Designing a minibinder against a Corallococcus nuclear transport factor 2 family protein

The target is a nuclear transport factor 2 family protein from Corallococcus, or possibly one domain of it. Its site spans helices, strands and loops, combining hydrophobic side chains with charged groups and accessible backbone. All structures and binding outcomes here are computed predictions, and none comes from measurement.

Target sequence: MRAAAERTQAALAQLPAPKPEDVKSIDSLLKALYDVISGPAGTPRDWARFRSLFHPGATLVPLVHVKAATGLHARPITPDEYVAMGTEVSAAHSFFEKETARQTLGFGDLVQVMSTYETREAQDGPVVAKGVNSLQLFNDGQRWWVMHIVWLDEQTAGIKVPKDLTRK

Starting binder, 87 residues: MKLSKKEKKKNFKRLLKILKFIYERYKFNEETKKEFKEAVKEAKRAYKKGEFNVPKSLVDRRDFWVNAFELFGPTAFFRFIRSIVKR

Structure prediction before any mutation:
């Protein structure tokens, strides 16, 4: 436990400082998250801003369906691994993701969100994909943090996002 | 960055192997199968016209492509492939 606490403190010291407005509320945090990953091909994303939203121990987890498996598999990655992949993809591909619905459950400064999303290849273009981001958020007394995000798209799930998750 | 005819052929074959690997590894619905077929069709068209310019540095990185598929999802992935092939 002591070594883990020291690693966390060191990682926090190296983290880019957030914009206060991005981390002030759950609503602003999610808006910042969707905004920072979105943009036209060839426009660098603000990856320092992205990193500032995630706790250094955070994980990002796509859910995938391997053909040989009876169910979903998880592929956990770090925020830095996401940045590496996102940097290369965004150089060649326009990507816009936005929230269309949200369901929130909280216990004080611990909050979970099911954030329904749509992706597009142009800001006002046709929807290319839909899915759900499952987020775990917490407030440390000074700001909101993303601690965990797991997501599943409709194509991988083999089903449409249900009506309960399309309500605003 | 001009690619010789030999380099274009080699890179084209490598891209098709990556796409086949992903197609065989994951479950796809019918919409995703269409996206896969279209990406293959566009890559073949570009190659036949001498317009296939995807560099070795991209096609040597199967793990990168697998990770991109897993992170961004099937439809976004195959549309990304089509973007790369189109220049």
């Amino acid at each position: 436990m002591r070594a883990a606490a020291e690693r966390t403190q060191a990682a926090l010291a190296q983290l880019p400082a957030p914009k206060p407005e991005d981390v002030k509320s759950i609503d602003s945090l999610l808006k910042a998250l969707y905004d920072v990953i979105s943009g036209p091909a060839g426009t660098p994303r603000d990856w320092a801003r992205f990193r500032s939203l995630f706790h250094p121990g955070a994980t990002l987890v796509p859910l995938v369906h391997v053909k040989a498996a009876t169910g979903l598999h998880a592929r956990p990655i770090t925020p830095d691994e996401y940045v590496a992949m996102g940097t290369e993809v965004s150089a060649a591909h326009s990507f816009f993701e936005k929230e269309t619905a949200r369901q929130t459950l909280g216990f004080g400064d611990l909050v979970q969100v099911m954030s329904t999303y749509e992706t597009r290849e142009a800001q006002d273009g046709p929807v290319v994909a839909k899915g759900v981001n499952s987020l775990q958020l917490f407030n440390d007394g000074q700001r909101w943090w993303v601690m965990h995000i797991v997501w599943l798209d409709e194509q991988t799930a083999g089903i449409k996002v249900p009506k309960d998750l399309t309500r605003k | 960055m001009k690619l010789s005819k030999k380099e274009k052929k080699k890179n084209f074959k490598r891209l098709l192997k990556i796409l086949k690997f992903i197609y065989e590894r994951y479950k796809f619905n019918e919409e995703t199968k269409k996206e896969f077929k279209e990406a293959v069709k566009e890559a073949k068209r570009a190659y036949k016209k001498g317009e296939f310019n995807v560099p070795k540095s991209l096609v040597d990185r199967r793990d990168f492509w697998v990770n991109a598929f897993e992170l961004f999802g099937p439809t976004a992935f195959f549309r990304f492939i089509r973007s790369i092939v189109k220049r």

At the start, the end of the binder's first helix and the following loop run along target residues Val64 to Lys67. Helix 4 covers target Met85 and Val89, while helix 5 reaches His93, Glu121, Val128 and Gln155. Each trial mutates the baseline, meaning the best binder so far, and is compared with it.

Trial 1. Q: Does p.Glu24Tyr/p.Phe80Leu do anything to predicted binding? A: Not really, it's neutral, and the baseline stays. Binder position 24, in helix 1, only grazes target Lys67 with either side chain. In helix 5, leucine rests against target Val89, Ala92 and His93 just as phenylalanine does, suggesting that this patch accepts a hydrophobic group without needing an aromatic ring.

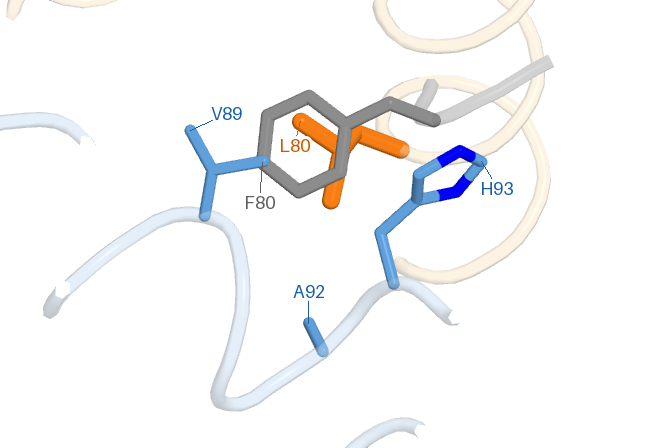
The p.Phe80Leu mutation, with the old side chain in gray, the new one in orange, and target Val89, Ala92 and His93 in blue. Dashes in these pictures mark polar contacts in a single prediction; some don't hold up in repeat predictions, and the text doesn't count them.

Trial 2. Q: True or false: p.Tyr26Trp/p.Arg61Asn would favor binding? A: False; predicted binding is unaffected, and neither mutation is kept. The larger ring at binder loop position 26 holds on to target Val66 but exchanges Val64 for His65. Asn61 gives up arginine's salt bridge to target Glu88. Hydrogen bonds to target Lys67 and Gln155 also change partners, so gains and losses may cancel.

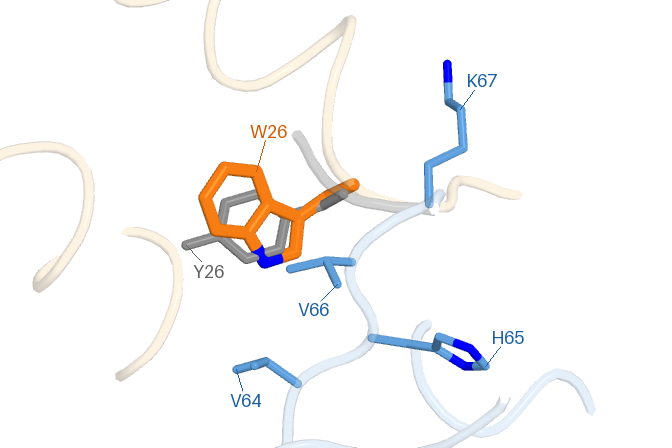
The p.Tyr26Trp mutation beside target Val64, His65, Val66 and Lys67.

Trial 3. Q: What is the expected binding outcome of p.Asn67Trp? A: Likely comparable to the baseline, which is retained. Asparagine in binder helix 4 lies against target Met85, and tryptophan reaches Ile77 as well. A large ring suits these hydrophobic neighbors, yet the added contact brings no evident benefit.

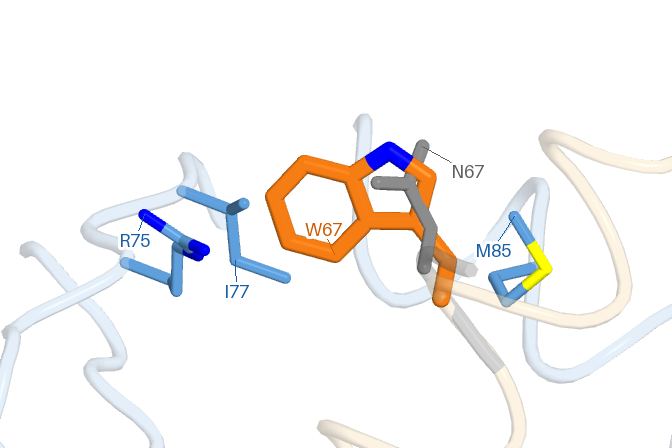
The p.Asn67Trp mutation with target Arg75, Ile77 and Met85.

Trial 4. Q: Does p.Arg61Glu/p.Pro74Ser affect binding at all? A: Yes, it is predicted to weaken it, and the pair is dropped. Binder loop position 61 loses its salt bridge to target Glu88 and now carries the same charge as that residue. In helix 5, serine scarcely reaches target Gln155, where proline packs, and binder Thr75 loses its hydrogen bond to Gln155. Since trial 2 tolerates losing the bridge, the added negative charge or the missing proline may matter more.

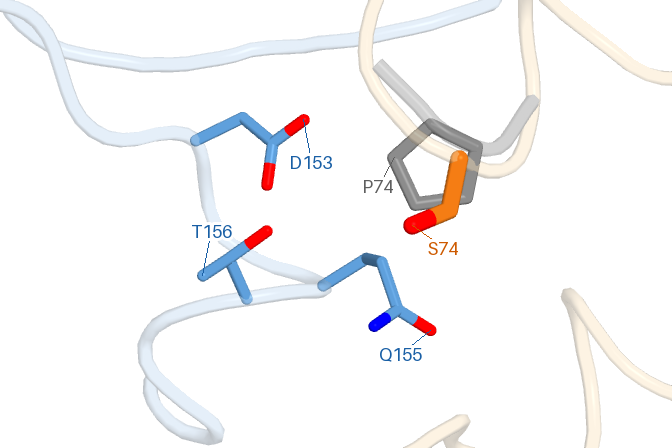
The p.Pro74Ser mutation near target Asp153, Gln155 and Thr156.

Trial 5. Q: True or false: p.Glu70Lys/p.Phe72Tyr would favor binding over the baseline? A: False; modelled binding is about the same, so the baseline stands. Both positions lie in binder helix 4. Lys70 adds packing on target Pro62, but replaces a salt bridge to Arg75 with a close pair of positive charges. Tyr72 keeps target Val89 and gains Phe95, while binder Thr75 loses its hydrogen bond to Gln155. Repulsion may offset useful aromatic packing.

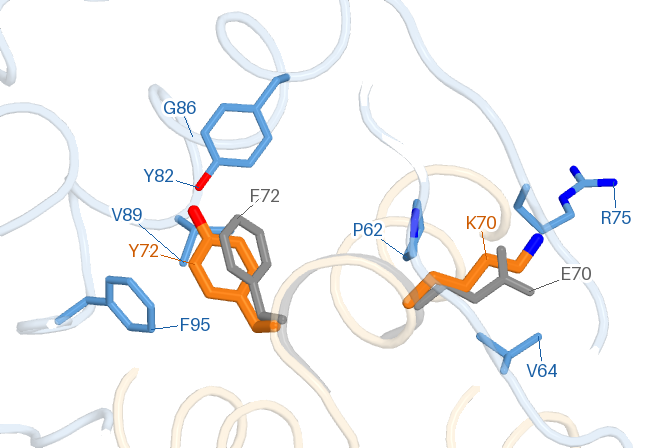
The p.Glu70Lys/p.Phe72Tyr mutations among target residues including Pro62, Val64, Arg75, Val89 and Phe95.

Trial 6. Q: How is p.Arg25Glu/p.Thr32Glu expected to bind? A: Likely on a par with the baseline, and it is not adopted. Glu25, in binder helix 1, preserves the backbone hydrogen bond with target Lys67 and removes a positive charge near Arg75. In helix 2, Glu32 packs against and hydrogen bonds to target Gln155, which threonine only brushes. These changes look helpful, but binder Asn67 and Pro74 lose their packing, perhaps evening the balance.

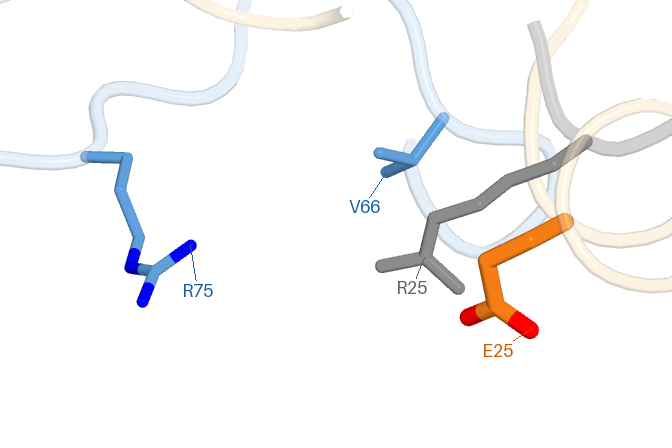
The p.Arg25Glu mutation with target Val66 and Arg75.

Trial 7. Q: Does p.Asn29Gln/p.Phe64Ile do anything to binding? A: Yes, it greatly weakens predicted binding and is discarded. In the baseline, binder loop residue Asn29 hardly meets target Gln155, whereas Phe64 in helix 4 covers target Met85, Glu88 and Val89. The mutant cannot be placed reliably on the target, so its contacts are unknown. Replacing a broad ring with a smaller, beta-branched side chain is the likelier cause, though neither mutation is tested alone.

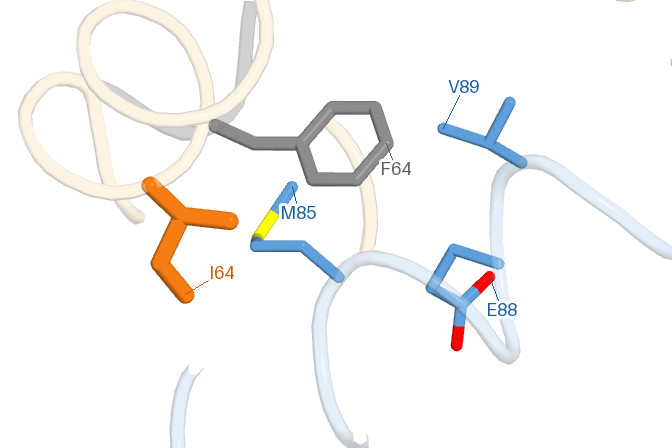
The p.Phe64Ile mutation with target Met85, Glu88 and Val89.

Trial 8. Q: True or false: p.Arg25Glu/p.Phe72Tyr would favor binding? A: True, as predicted here, and both mutations enter the baseline. Binder Glu25 keeps its backbone bond with target Lys67 without arginine's like charge near Arg75. Binder Tyr72 extends its packing from target Val89 to Phe95. Binder Glu24 also gains a backbone hydrogen bond to Lys67, and Asn29 settles against target Gln155. Each mutation appears earlier in a neutral pair, so either small benefits add up here or their earlier partners mask them.

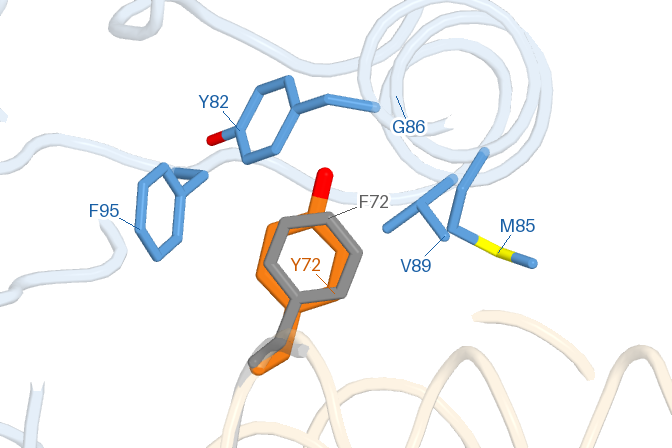
The p.Phe72Tyr mutation with target Tyr82, Met85, Gly86, Val89 and Phe95.

Trial 9. Q: What binding outcome is expected from p.Lys27Asp/p.Asn67Ser? A: Likely impaired relative to the baseline, so it is set aside. Asp27, in the binder loop, keeps the backbone bond and packing with target His65 and adds contact with Lys67. Binder position 67 only skims target Met85 before and after. These local contacts do not explain the decline. Losses elsewhere might, including the salt bridge from binder Arg61 to target Glu88 and the packing of binder Asn29 on Gln155.

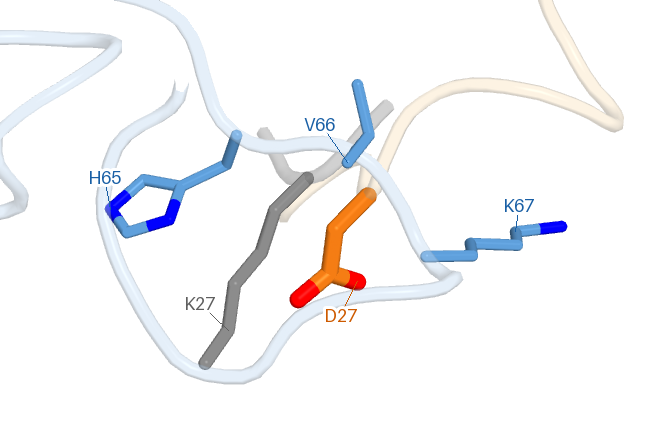
The p.Lys27Asp mutation beside target His65, Val66 and Lys67.

Trial 10. Q: Does p.Arg87Met change predicted binding at all? A: Not really, and arginine stays. The binder's C-terminal residue leans on target Ala92 in both forms. Either long side chain can cover an alanine methyl group, so the charge appears unimportant here.

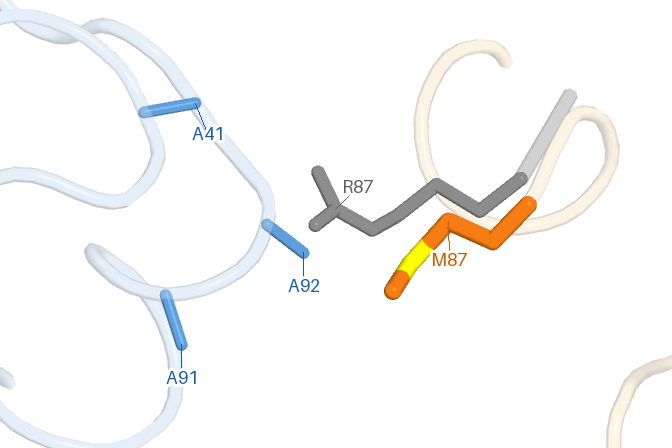
The p.Arg87Met mutation near target Ala41, Ala91 and Ala92.

Trial 11. Q: True or false: p.Leu71Lys would favor binding? A: False; computed binding is essentially unchanged, and leucine remains. From binder helix 4, both side chains pack against target Tyr82, Met85 and Trp151. Lysine adds a hydrogen bond to Tyr82, a salt bridge to target Glu97 and a backbone hydrogen bond to Trp151. Its hydrocarbon stem seems to stand in for leucine, while the polar partners may just repay the cost of bringing a charge into hydrophobic surroundings.

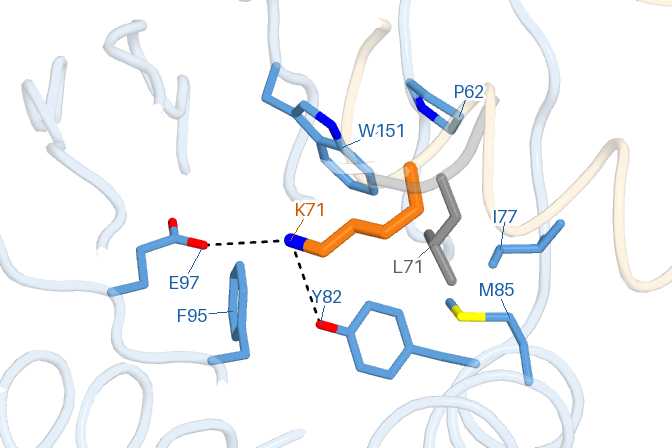
The p.Leu71Lys mutation among target residues including Tyr82, Met85, Glu97 and Trp151.

Trial 12. Q: What is the expected binding outcome of p.Lys27Asp/p.Ala76Thr? A: Likely improved, and both mutations are carried forward. Binder Asp27 again adds contact with target Lys67, whose positive charge suits an acid. In helix 5, Ala76 only grazes target His93 and Val128, while the larger threonine packs against Phe95. Binder Asn29, Glu31 and Thr32 also form new contacts with target Gln155. The contrast with trial 9 points toward Thr76, but Ser67 could be hiding a benefit of Asp27 there, so the credit is unresolved.

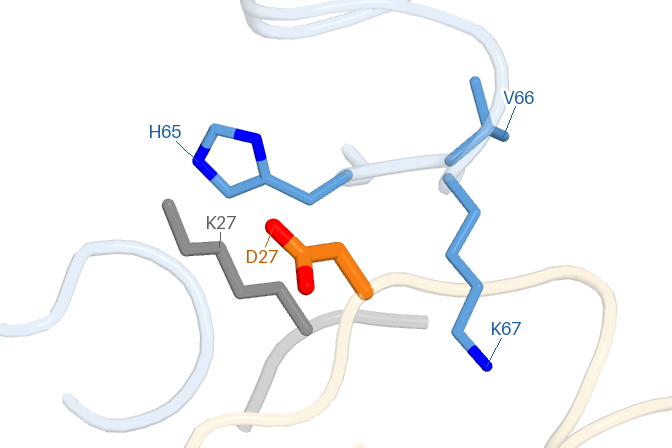
The p.Lys27Asp mutation with target His65, Val66 and Lys67.

Trial 13. Q: Does p.Asp27Glu do anything to binding? A: Not really, it's predicted to be neutral, and aspartate stays. The longer acid in the binder loop stops packing on target Lys67 but retains its packing and backbone hydrogen bond with His65. Lysine, aspartate and glutamate all make that bond, which appears to depend on the loop's path more than on its side chain.

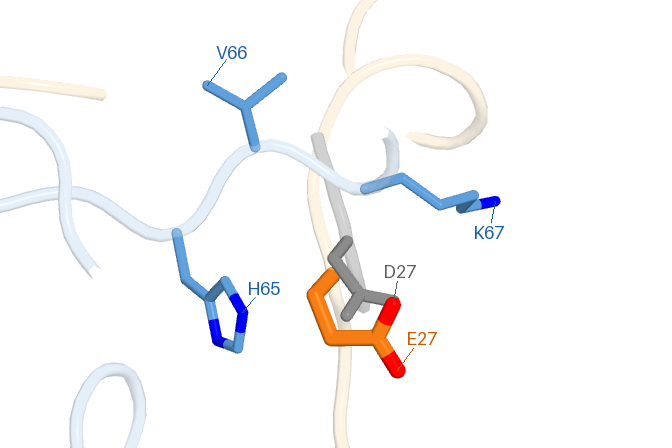
The p.Asp27Glu mutation beside target His65, Val66 and Lys67.

Trial 14. Q: True or false: p.Leu58Tyr/p.Thr75Trp would favor binding? A: False; predicted binding is unaffected, and the baseline holds. Leu58, in binder helix 3, is marginally in touch with target Glu88, and tyrosine finds no lasting partner. In helix 5, Trp75 trades threonine's packing on target Val128 for packing on Gln155. The extra bulk seems to relocate contact without improving it.

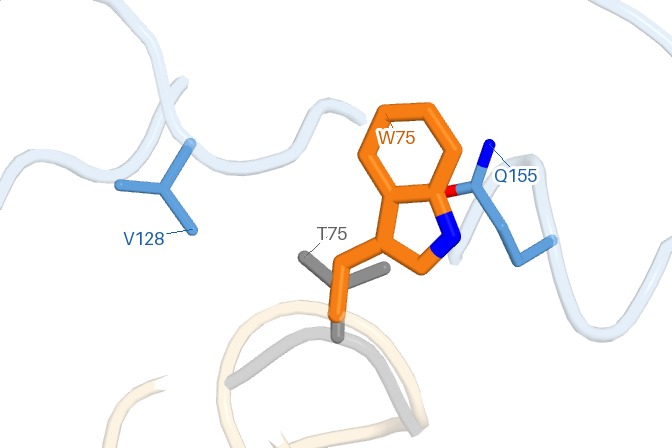
The p.Thr75Trp mutation with target Val128 and Gln155.

Trial 15. Q: What binding outcome is expected from p.Thr32Ala? A: Likely improved, and it becomes the baseline. Threonine in binder helix 2 hydrogen bonds to target Gln155, whereas alanine packs against it. Binder Asn29 now packs there too and pairs backbone to backbone with Gln155, while binder Glu31 and Glu35 lose their contacts with it. Binder Ala68 gains packing on target Met85. This single mutation accounts for the gain, plausibly because a small, helix-favoring residue lets the neighboring loop sit closer.

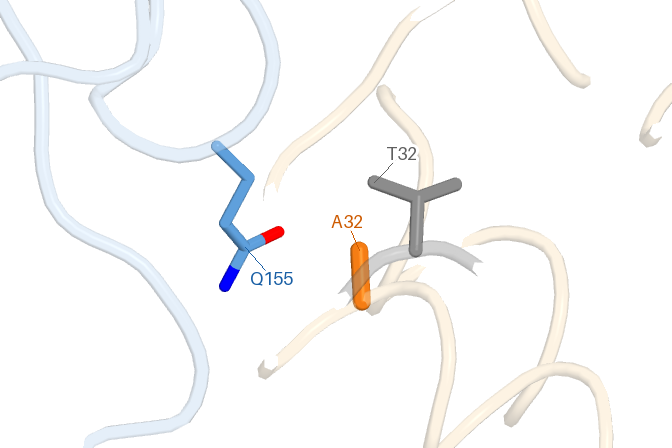
The p.Thr32Ala mutation beside target Gln155.

The best design overall carries p.Arg25Glu/p.Lys27Asp/p.Thr32Ala/p.Phe72Tyr/p.Ala76Thr. It is predicted to bind far better than the starting binder, and its interface is modelled with confidence.

Final binder: MKLSKKEKKKNFKRLLKILKFIYEEYDFNEEAKKEFKEAVKEAKRAYKKGEFNVPKSLVDRRDFWVNAFELYGPTTFFRFIRSIVKR

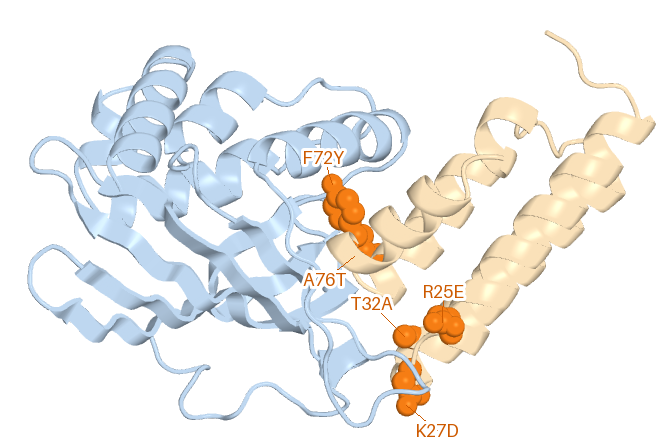
The whole final complex, with the target in pale blue, the binder in pale orange and side chains that differ from the start as orange spheres.

The predictions favor a binder that covers the target's hydrophobic surface from helices 4 and 5. Binder Phe64 and Leu71 lie over target Met85, Tyr72 and Thr76 reach target Phe95, and a hydrophobic residue at position 80 covers Val89. Around this core, the favored design sets binder Arg61, Glu70 and Arg79 opposite target Glu88, Arg75 and Glu121, respectively. Binder positions 23, 25 and 27 hold target His65 and Lys67 through backbone hydrogen bonds, with acids at 25 and 27 favored only in certain combinations. Near target Gln155, the clearest preference is for a small alanine at binder position 32.

The predictions caution most against replacing binder Phe64 together with Asn29. They also disfavor an acid at 61 combined with loss of Pro74, and Ser67 combined with Asp27, although these pairs leave the responsible residue uncertain. Larger aromatic side chains at binder positions 24, 26, 58, 67 and 75 bring no predicted gain in the combinations tried, so close fit and compatible charge look more useful against this target than added bulk.